An antibody Fv against a DUF2635 domain-containing protein

A leucine at the end of a short helix marked the site on this target, a DUF2635 domain-containing protein. Both antibody chains reached it, and just beyond it the target turned through an aspartate-glycine-aspartate stretch into a strand.

Target sequence: MLVKAAPNIKFPREDKPRNYIEQEPVDVPESAYYHRALLDGDLVPADAVTQAAPAPTAPSAPKPKADTASQASAD

Starting design: VH: QVQLQESGPGLVKPSQTLSLTCTVSAYSLTKKFIWNWIRQHPGKGLEWIGYINRSGVTYYNPSLKSRVTISRDTSKNQFSLKLSSVTAADTAVYYCARLDTETGFDSWGQGTTLTVSS VL: DIQMTQSPSSLSASVGDRVTITCRASQNIDDLLAWYQQKPGKVPKPLIYSASKLESGVPSRFSGSGSGTDFTLTISSLQPEDVATYFCHQFLYESLTFGAGTKLELK

Predicted complex (target, then binder):
């Protein structure tokens, strides 16, 4: 699915947590990690219209889960 | 503690647009959480209508998507539902509710009954 | 969209009985499932989150289990105040889905 970060957010990738999703759209797997980010509004669909979010004082990204990634891969 | 309260008309005529407002106290709509509209038909289960998240992005139930608009007024800390072209099938109790992606729905309004008159 | 199939649709049991209610997702939802209790004329009350974690103030006779697609709510010893409708709810995907509910009554 094609996503980008909300304004003023750097969102860590599930597979490479030191690499960030920013304002440039990227294609990501349909995993629990990325779906949670879409729910929370830290990531948005690539064509979404958003208001600038206040910079978070702490990261809001969900923790990567090995079980979640393994289950998604098995599907 | 966070409080949600629905307001709007109790009675609407067929083909009109239902307009409901949820007023949120003690927590900012743009800080965190996911702000939902949910309805319950008489004697039936819960039906999710849609939500707006902290970034202002909306998601809608595919079965209602063509008739639904959810919006917010951050200056009043309110979010609203418009449901167009109502029929008797839209008669229900309408709730606003806060969703935490970790713990689920943790706060509900008391609900407002909408009746669509024939 | 994810379908949540909840069973049974209704159930009668006696005080002290062990009650089991199931919820099945049409796709893997990991452990991102919650259970709610709704008493007549009341708003839904959270019971269980993350499939198995008890909400604050919920009696220990309630428990949840499962992951992936098959989930169970258990009441170990039914009490009169447990008469309610119980709903499951998935919140992995953006299109949120509730189960149809299970009405629990006393015999």
């Amino acid at each position: 699915m094609l996503v980008k970060a909300a304004p003023n957010i750097k969102f860590p990738r599930e597979d490479k947590p030191r690499n960030y999703i920013e304002q440039e759209p990227v294609d990501v797997p349909e995993s629990a990690y990325y779906h949670r980010a879409l729910l929370d509004g830290d990531l948005v669909p690539a064509d979404a219209v958003t208001q600038a979010a206040p910079a978070p004082t702490a990261p809001s990204a969900p923790k990567p889960k090995a079980d979640t990634a393994s289950q998604a891969s098995a599907d | 503690q966070v409080q949600l309260q629905e307001s709007g008309p109790g009675l609407v005529k067929p083909s009109q647009t239902l307009s409901l407002t949820c007023t949120v106290s003690a927590y900012s709509l743009t800080k965190k959480f996911i702000w939902n509209w949910i309805r319950q038909h008489p004697g039936k289960g819960l039906e999710w209508i849609g939500y707006i998240n902290r970034s202002g992005v909306t998601y809608y139930n595919p079965s209602l998507k063509s008739r639904v608009t959810i919006s917010r007024d951050t200056s009043k800390n309110q979010f609203s539902l418009k449901l167009s072209s109502v029929t008797a099938a839209d008669t229900a109790v309408y709730y606003c509710a806060r969703l935490d992606t970790e713990t689920g729905f943790d706060s509900w309004g008391q609900g407002t009954t909408l009746t669509v008159s024939s | 969209d994810i379908q949540m199939t909840q069973s049974p649709s209704s159930l009668s049991a006696s005080v002290g009985d062990r009650v089991t209610i199931t919820c099945r997702a049409s796709q893997n939802i990991d452990d991102l499932l919650a259970w709610y209790q709704q008493k007549p004329g009341k708003v839904p009350k959270p019971l269980i989150y993350s499939a198995s974690k008890l909400e604050s103030g919920v009696p220990s006779r309630f428990s949840g289990s499962g992951s992936g697609t098959d989930f169970t709510l258990t009441i170990s010893s039914l009490q009169p105040e447990d008469v309610a409708t119980y709903f499951c709810h998935q919140f992995l995907y953006e299109s949120l889905t509730f189960g149809a509910g299970t009405k629990l009554e006393l015999k």

Numbering is sequential along each chain, with no antibody scheme applied. Binder residues carry the label VH or VL, and unlabelled residues belong to the target. Nothing was measured in a laboratory: every structure was predicted, and every outcome was judged by computation.

At the start, the leucine, L39, lay against VH I34, VH Y51, VH T101 and VL E94. The second VH loop followed the turn through G41 and D42 to V44, while the third VL loop met the helix at A32 and H35. Each variant was built on the running best, initially the starting design, and compared with it.

Variant 1. VH S55L replaced a serine hydrogen-bonded to the G41 backbone, and VH T101L replaced a threonine that touched R36 and L39 and hydrogen-bonded to D40. With these in place, predicted binding was weaker than for the running best. The leucines found packing partners and backbone hydrogen bonds, but both original hydrogen bonds disappeared, as did that from VH N53 to L38. Greasy contact was probably a poor trade for well-placed hydroxyls.

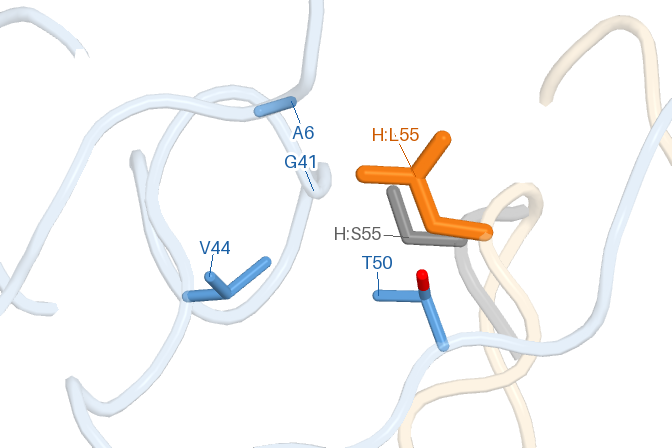
VH S55L near target A6, G41, V44 and T50, with the old side chain gray, the new one orange and target residues blue. These views use one predicted model apiece and draw its polar contacts as dashes; the discussion ignores those that don't recur across predictions.

Variant 2. VH I34F enlarged a residue resting on L39, and VL L96D put a charge in place of a leucine that grazed it. The modelled interface became far weaker, and no reliable pose emerged. A rigid ring might have crowded L39, and a carboxylate would be costly to bury beside it, but the two effects could not be separated.

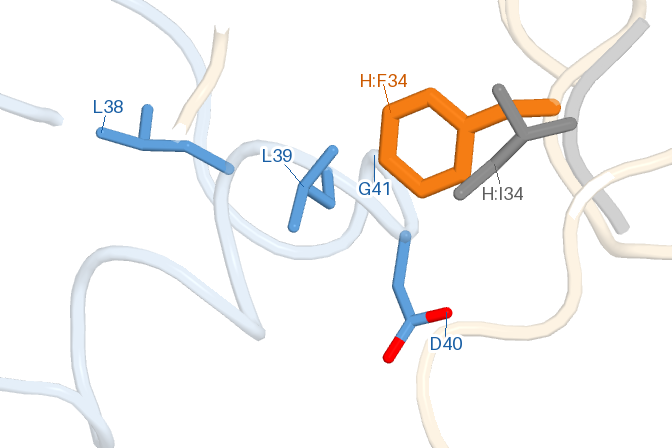
VH I34F overlaid on the earlier pose, near target L38, L39, D40 and G41.

Variant 3. VL N28W altered a position with no lasting target contact, and VL Y93P removed a ring lying against H35. This binder was predicted to grip the target worse. The proline touched H35, L38 and L39, while the tryptophan found no steady partner. The binder shifted, gaining a salt bridge from VL D31 to R36 but losing the bond from VH T101 to D40. Proline's constrained backbone may have reshaped the loop.

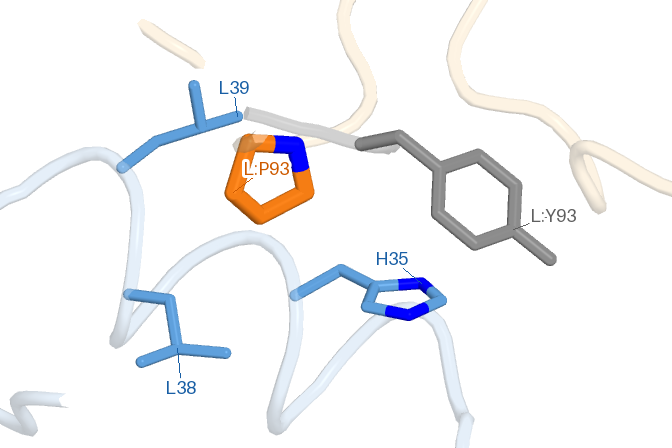
VL Y93P with target H35, L38 and L39.

Variant 4. VH N53E replaced an asparagine that hydrogen-bonded to the L38 backbone and touched D40 and G41. VH Y59H changed a tyrosine at the fringe of L38 and P45. The predicted association deteriorated sharply, leaving no dependable pose. Glutamate cannot donate the hydrogen bond that an amide can, and it would bring negative charge near D40, which made it the likelier cause.

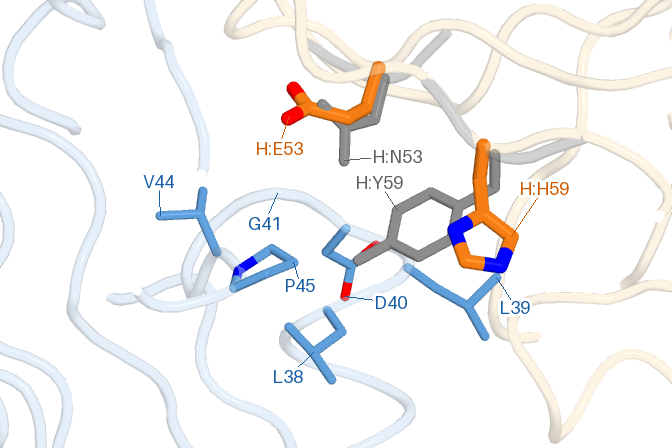
VH N53E and VH Y59H overlaid on the earlier pose, near target L38 to G41 and P45.

Variant 5. VH R54G removed the arginine that formed a salt bridge with D42, and VL L32F enlarged a leucine that only brushed R36. This form was predicted to grip less tightly. In a shifted pose, the phenylalanine lay against R36, but the glycine merely skimmed D40. Leaving D42 without its partner plausibly cost more than the ring returned.

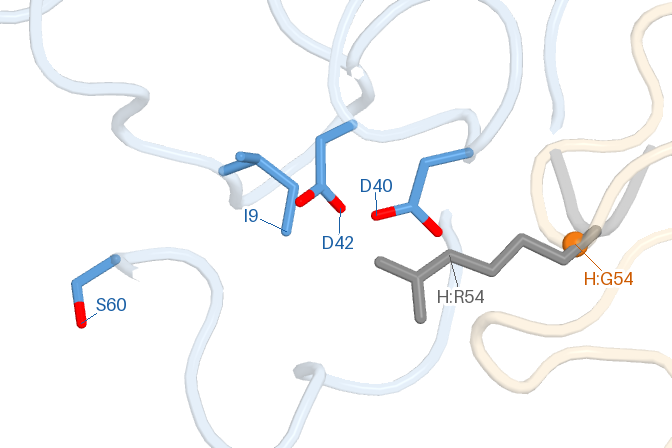
VH R54G with target I9, D40 and D42.

Variant 6. VL N28H changed a residue that made no regular contact, and VL L92T replaced a leucine resting on A32. With these in place, predicted binding was about the same as for the running best. The threonine met H35 as the binder moved. VL D30 bonded to the A32 backbone and VL D31 paired with R36, perhaps offsetting lost contacts, including the hydrogen bond from VL E94 to H35. Neither substitution was kept.

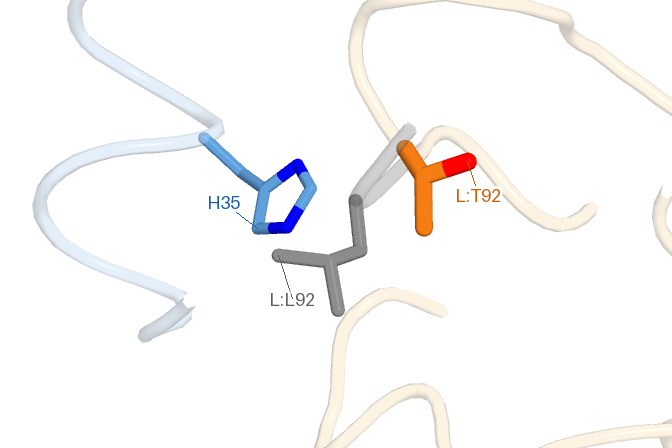
VL L92T beside target H35.

Variant 7. VH S55T added a methyl group to the serine bonded to G41, and VL L96G stripped away the side chain at the edge of L39. The computed interface became much weaker, with no trustworthy pose. Threonine keeps the hydroxyl, though its branch might not fit against the turn. Since variant 2 also lost VL L96, that leucine may have supported the site more than its faint contact suggested.

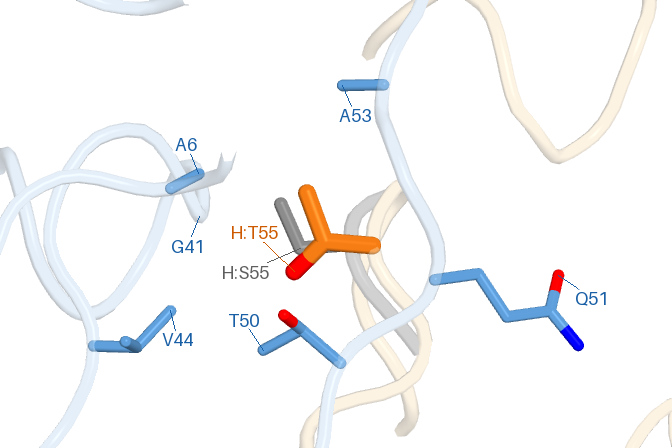
VH S55T overlaid on the earlier pose, near target A6, G41 and V44.

Variant 8. VH V57I lengthened the valine lying on V44, alongside VL L32F at the margin of R36. The binder was predicted to grip about as well as the running best, which stayed in place. The pose moved, but isoleucine still covered V44, and phenylalanine again met R36. The apparent tolerance of that ring pointed to VH R54G as the main liability in variant 5.

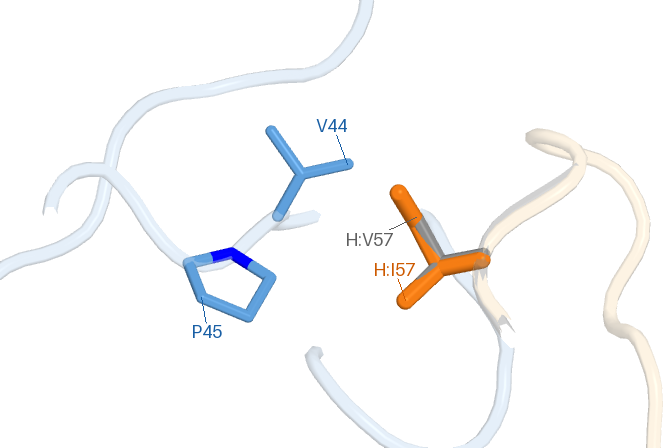
VH V57I with target V44 and P45.

Variant 9. VH N53Y put a large ring in place of the amide bonded to the L38 backbone, and VH Y59F removed a hydroxyl from the residue skirting L38 and P45. The modelled association deteriorated severely, and the binder could not be placed with confidence. Losing a peripheral hydroxyl is a modest change, so the more likely explanation was that tyrosine did not fit where asparagine met the helix end.

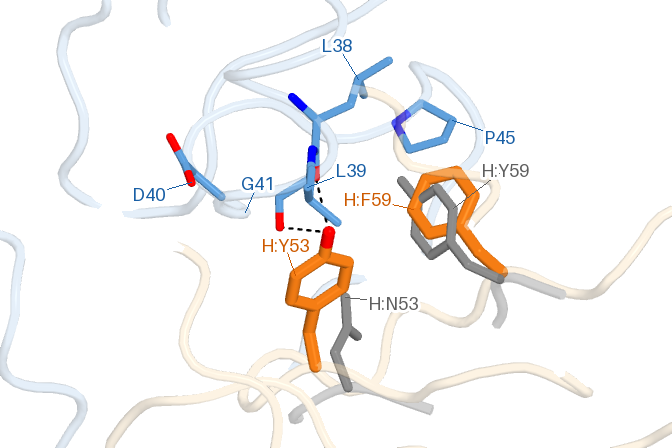
VH N53Y and VH Y59F with target L38 to G41 and P45.

Variant 10. VH R54Y replaced the salt-bridge partner of D42, and VL L32D introduced an acid where leucine had brushed R36. This form was predicted to grip about as tightly, and it was not adopted. In a shifted pose, the tyrosine lay on D40 and G41 and hydrogen-bonded to D42, while the aspartate formed a salt bridge with R36. A hydroxyl may have stood in for arginine, or the new salt bridge may have covered a loss.

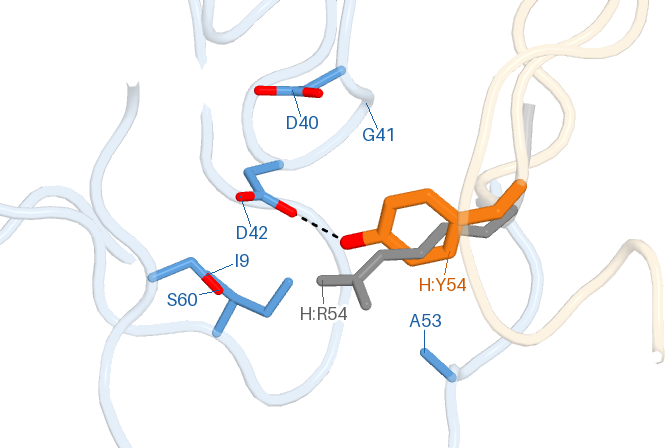
VH R54Y with target I9, D40, G41 and D42.

Variant 11. VH N53I exchanged the amide bonded to L38 for a branched hydrocarbon, and VL D30T changed a residue in slight contact with A32. With these in place, predicted binding was far weaker than for the running best, and no convincing pose remained. Acidic, aromatic and aliphatic replacements of VH N53 had now fared alike. Each came with another substitution, but the pattern suggested a need for a compact hydrogen-bond donor.

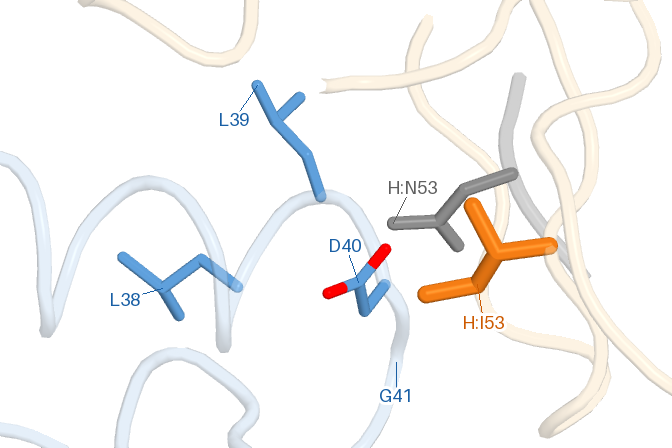
VH N53I with target L38, L39, D40 and G41.

Variant 12. VH G56V added a side chain where there had been no steady contact. VH T101S trimmed a methyl from the residue that touched R36 and L39 and bonded to D40. The predicted interface became stronger, and this variant became the running best. As the pose adjusted, the valine reached Q51, and the serine kept both the D40 hydrogen bond and the packing on R36 and L39. The smaller hydroxyl residue may have fitted more easily, although either substitution could have supplied the gain.

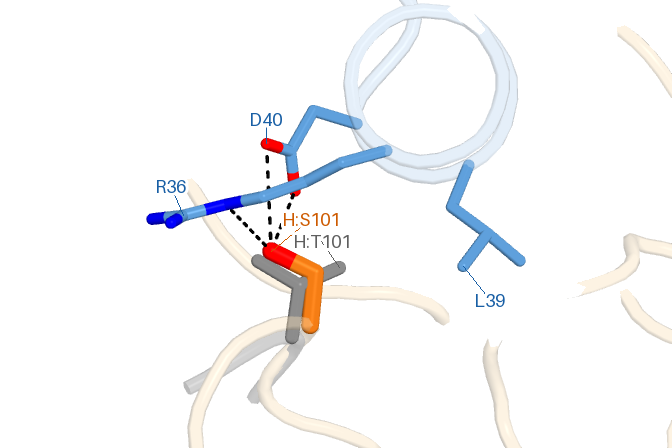
VH T101S with target R36, L39 and D40.

Variant 13. VH S55H and VH V57F placed rings at the positions that bonded to G41 and rested on V44, respectively. This binder was predicted to grip worse than the new running best. The histidine touched A6, I9 and G41 and bonded to D42, and the phenylalanine spanned V44 and T50. However, the pose shifted, and the backbone hydrogen bonds to G41 and, from VH N53, to L38 were lost. As in variant 1, added bulk seemed to unseat the loop.

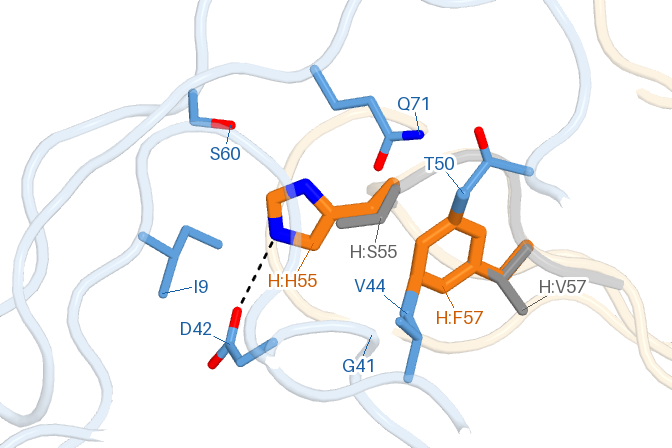
VH S55H and VH V57F with target I9, G41, D42, V44 and T50.

Variant 14. VH T30W enlarged a threonine that just reached P54, and VH I34F again changed the isoleucine against L39. The predicted association deteriorated greatly, with no credible pose. VH I34F had now given this result with different partners, which suggested too little room for a ring beside L39 without ruling out harm from the tryptophan.

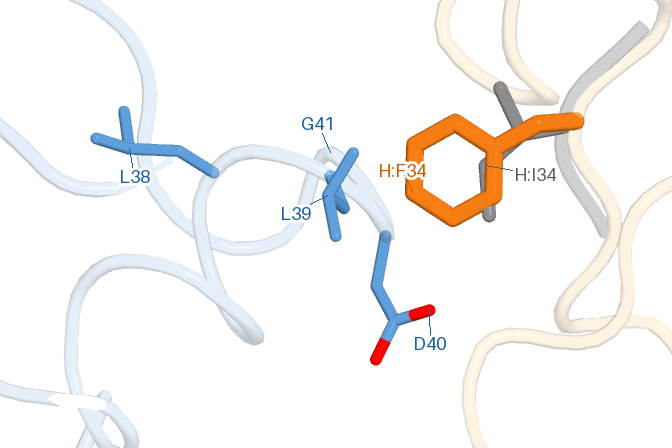
VH I34F overlaid on the earlier pose, near target L38 to G41.

Variant 15. VH R54F removed the charge paired with D42, and VH Y59F changed the tyrosine bordering L38 and P45. This form was predicted to grip less tightly. The rings packed on D40 and G41 and on P45, respectively, while VH S101 lost its packing on R36. Unlike the tyrosine in variant 10, phenylalanine offered D42 no hydrogen bond, a likely reason for the decline. That a pose survived with VH Y59F also cast further suspicion on VH N53Y in variant 9.

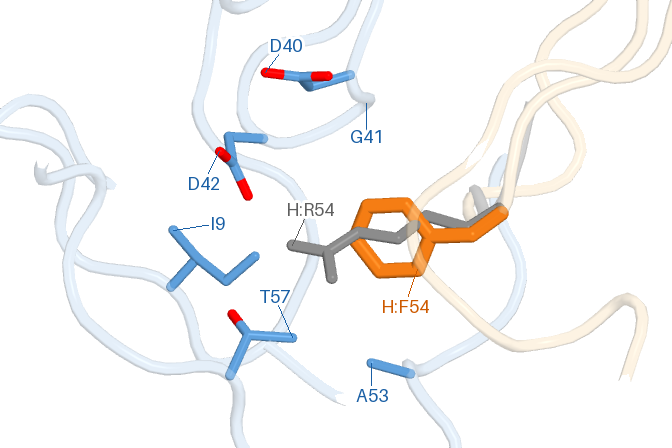
VH R54F with target I9, D40, G41 and D42.

Variant 16. VH S101E replaced the serine bonded to D40, and VH E102G removed a glutamate lying against R36. With these in place, predicted binding was weaker than for the running best. The pose moved, the new glutamate sat close to the like charge of D40, and the glycine made no lasting contact. In effect, an acid had moved from a basic neighbor to an acidic one, probably a disadvantage at both positions.

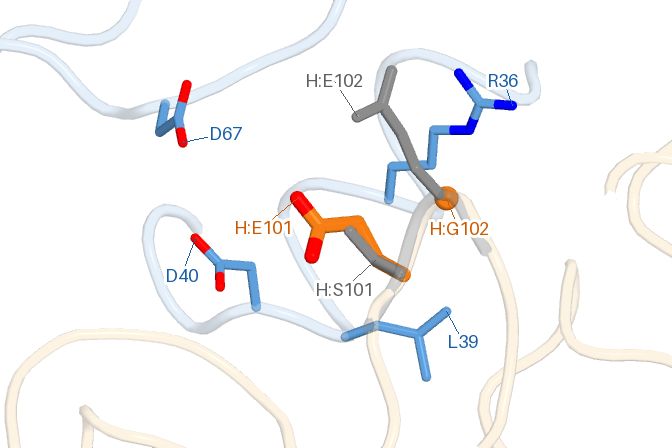
VH S101E and VH E102G with target R36, L39 and D40.

Variant 17. VH K32R swapped basic residues at a position without steady target contact, and VL Y93N replaced the ring on H35 with a small amide. The modelled interface became stronger, and both substitutions joined the running best. The asparagine still touched H35, the arginine remained without a partner, and VH V56 left Q51 as the pose shifted. These contacts did not explain the gain.

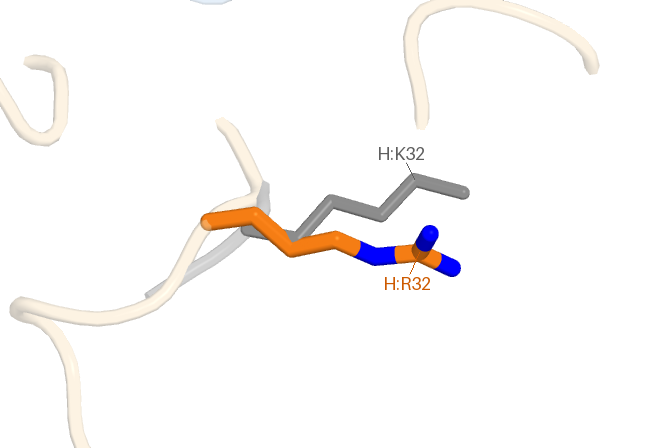
VH K32R, with no target residue near enough to be drawn.

Variant 18. VH Y59M changed the tyrosine at the edge of L38 and P45. VL E94F replaced a glutamate that hydrogen-bonded to H35 and packed on H35 and L38. This binder was predicted to grip worse. In the shifted pose, methionine only grazed P45, and phenylalanine kept L38 but lost H35. Giving up H35 was a plausible cause, although variant 6 had absorbed the loss of that hydrogen bond amid other gains.

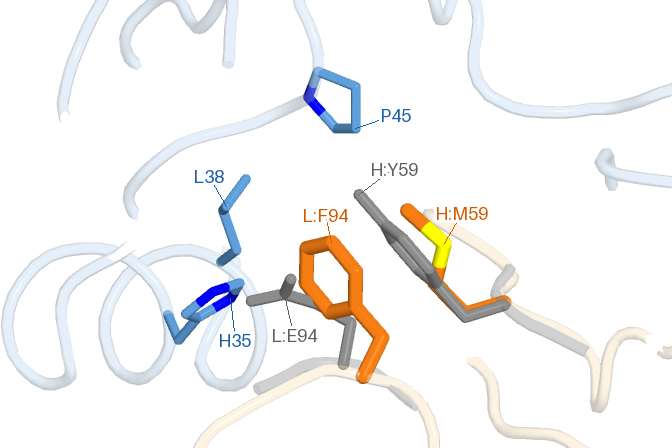
VL E94F and VH Y59M with target H35, L38 and P45.

The best design overall was variant 17, carrying VH K32R, VH G56V, VH T101S and VL Y93N. Its interface was predicted with confidence, and its computed binding was far better than that of the starting design.

Final design: VH: QVQLQESGPGLVKPSQTLSLTCTVSAYSLTKRFIWNWIRQHPGKGLEWIGYINRSVVTYYNPSLKSRVTISRDTSKNQFSLKLSSVTAADTAVYYCARLDSETGFDSWGQGTTLTVSS VL: DIQMTQSPSSLSASVGDRVTITCRASQNIDDLLAWYQQKPGKVPKPLIYSASKLESGVPSRFSGSGSGTDFTLTISSLQPEDVATYFCHQFLNESLTFGAGTKLELK

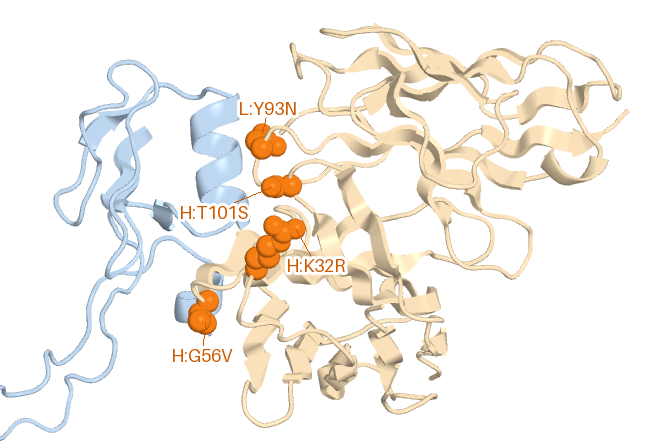
The final complex, with the target pale blue, the binder pale orange and the side chains that differ from the start as orange spheres.

Because substitutions came in pairs, the preferences at single positions remain inferences. Around L39, the predictions favored the original hydrophobic surroundings: VH I34, VH Y51 and nearby VL L96. Along the helix end and turn, they favored small polar side chains, with VH N53 bonding to the L38 and L39 backbone, VH S55 to the G41 backbone, and VH S101 to R36 and D40. The charged residues were best met by complementary partners, VH R54 for D42 and VH E102 for R36. At the edges, a modest aliphatic residue at VH 57 suited V44, while VL N93 and VL E94 served H35.

The predictions argued against replacing VH N53 or VL L96, adding bulk at VH 34 or VH 55, placing an acid beside D40, and leaving D42 without a polar partner. They favored a close fit around L39 and intact hydrogen bonds to the turn over larger side chains that simply touched more of the target.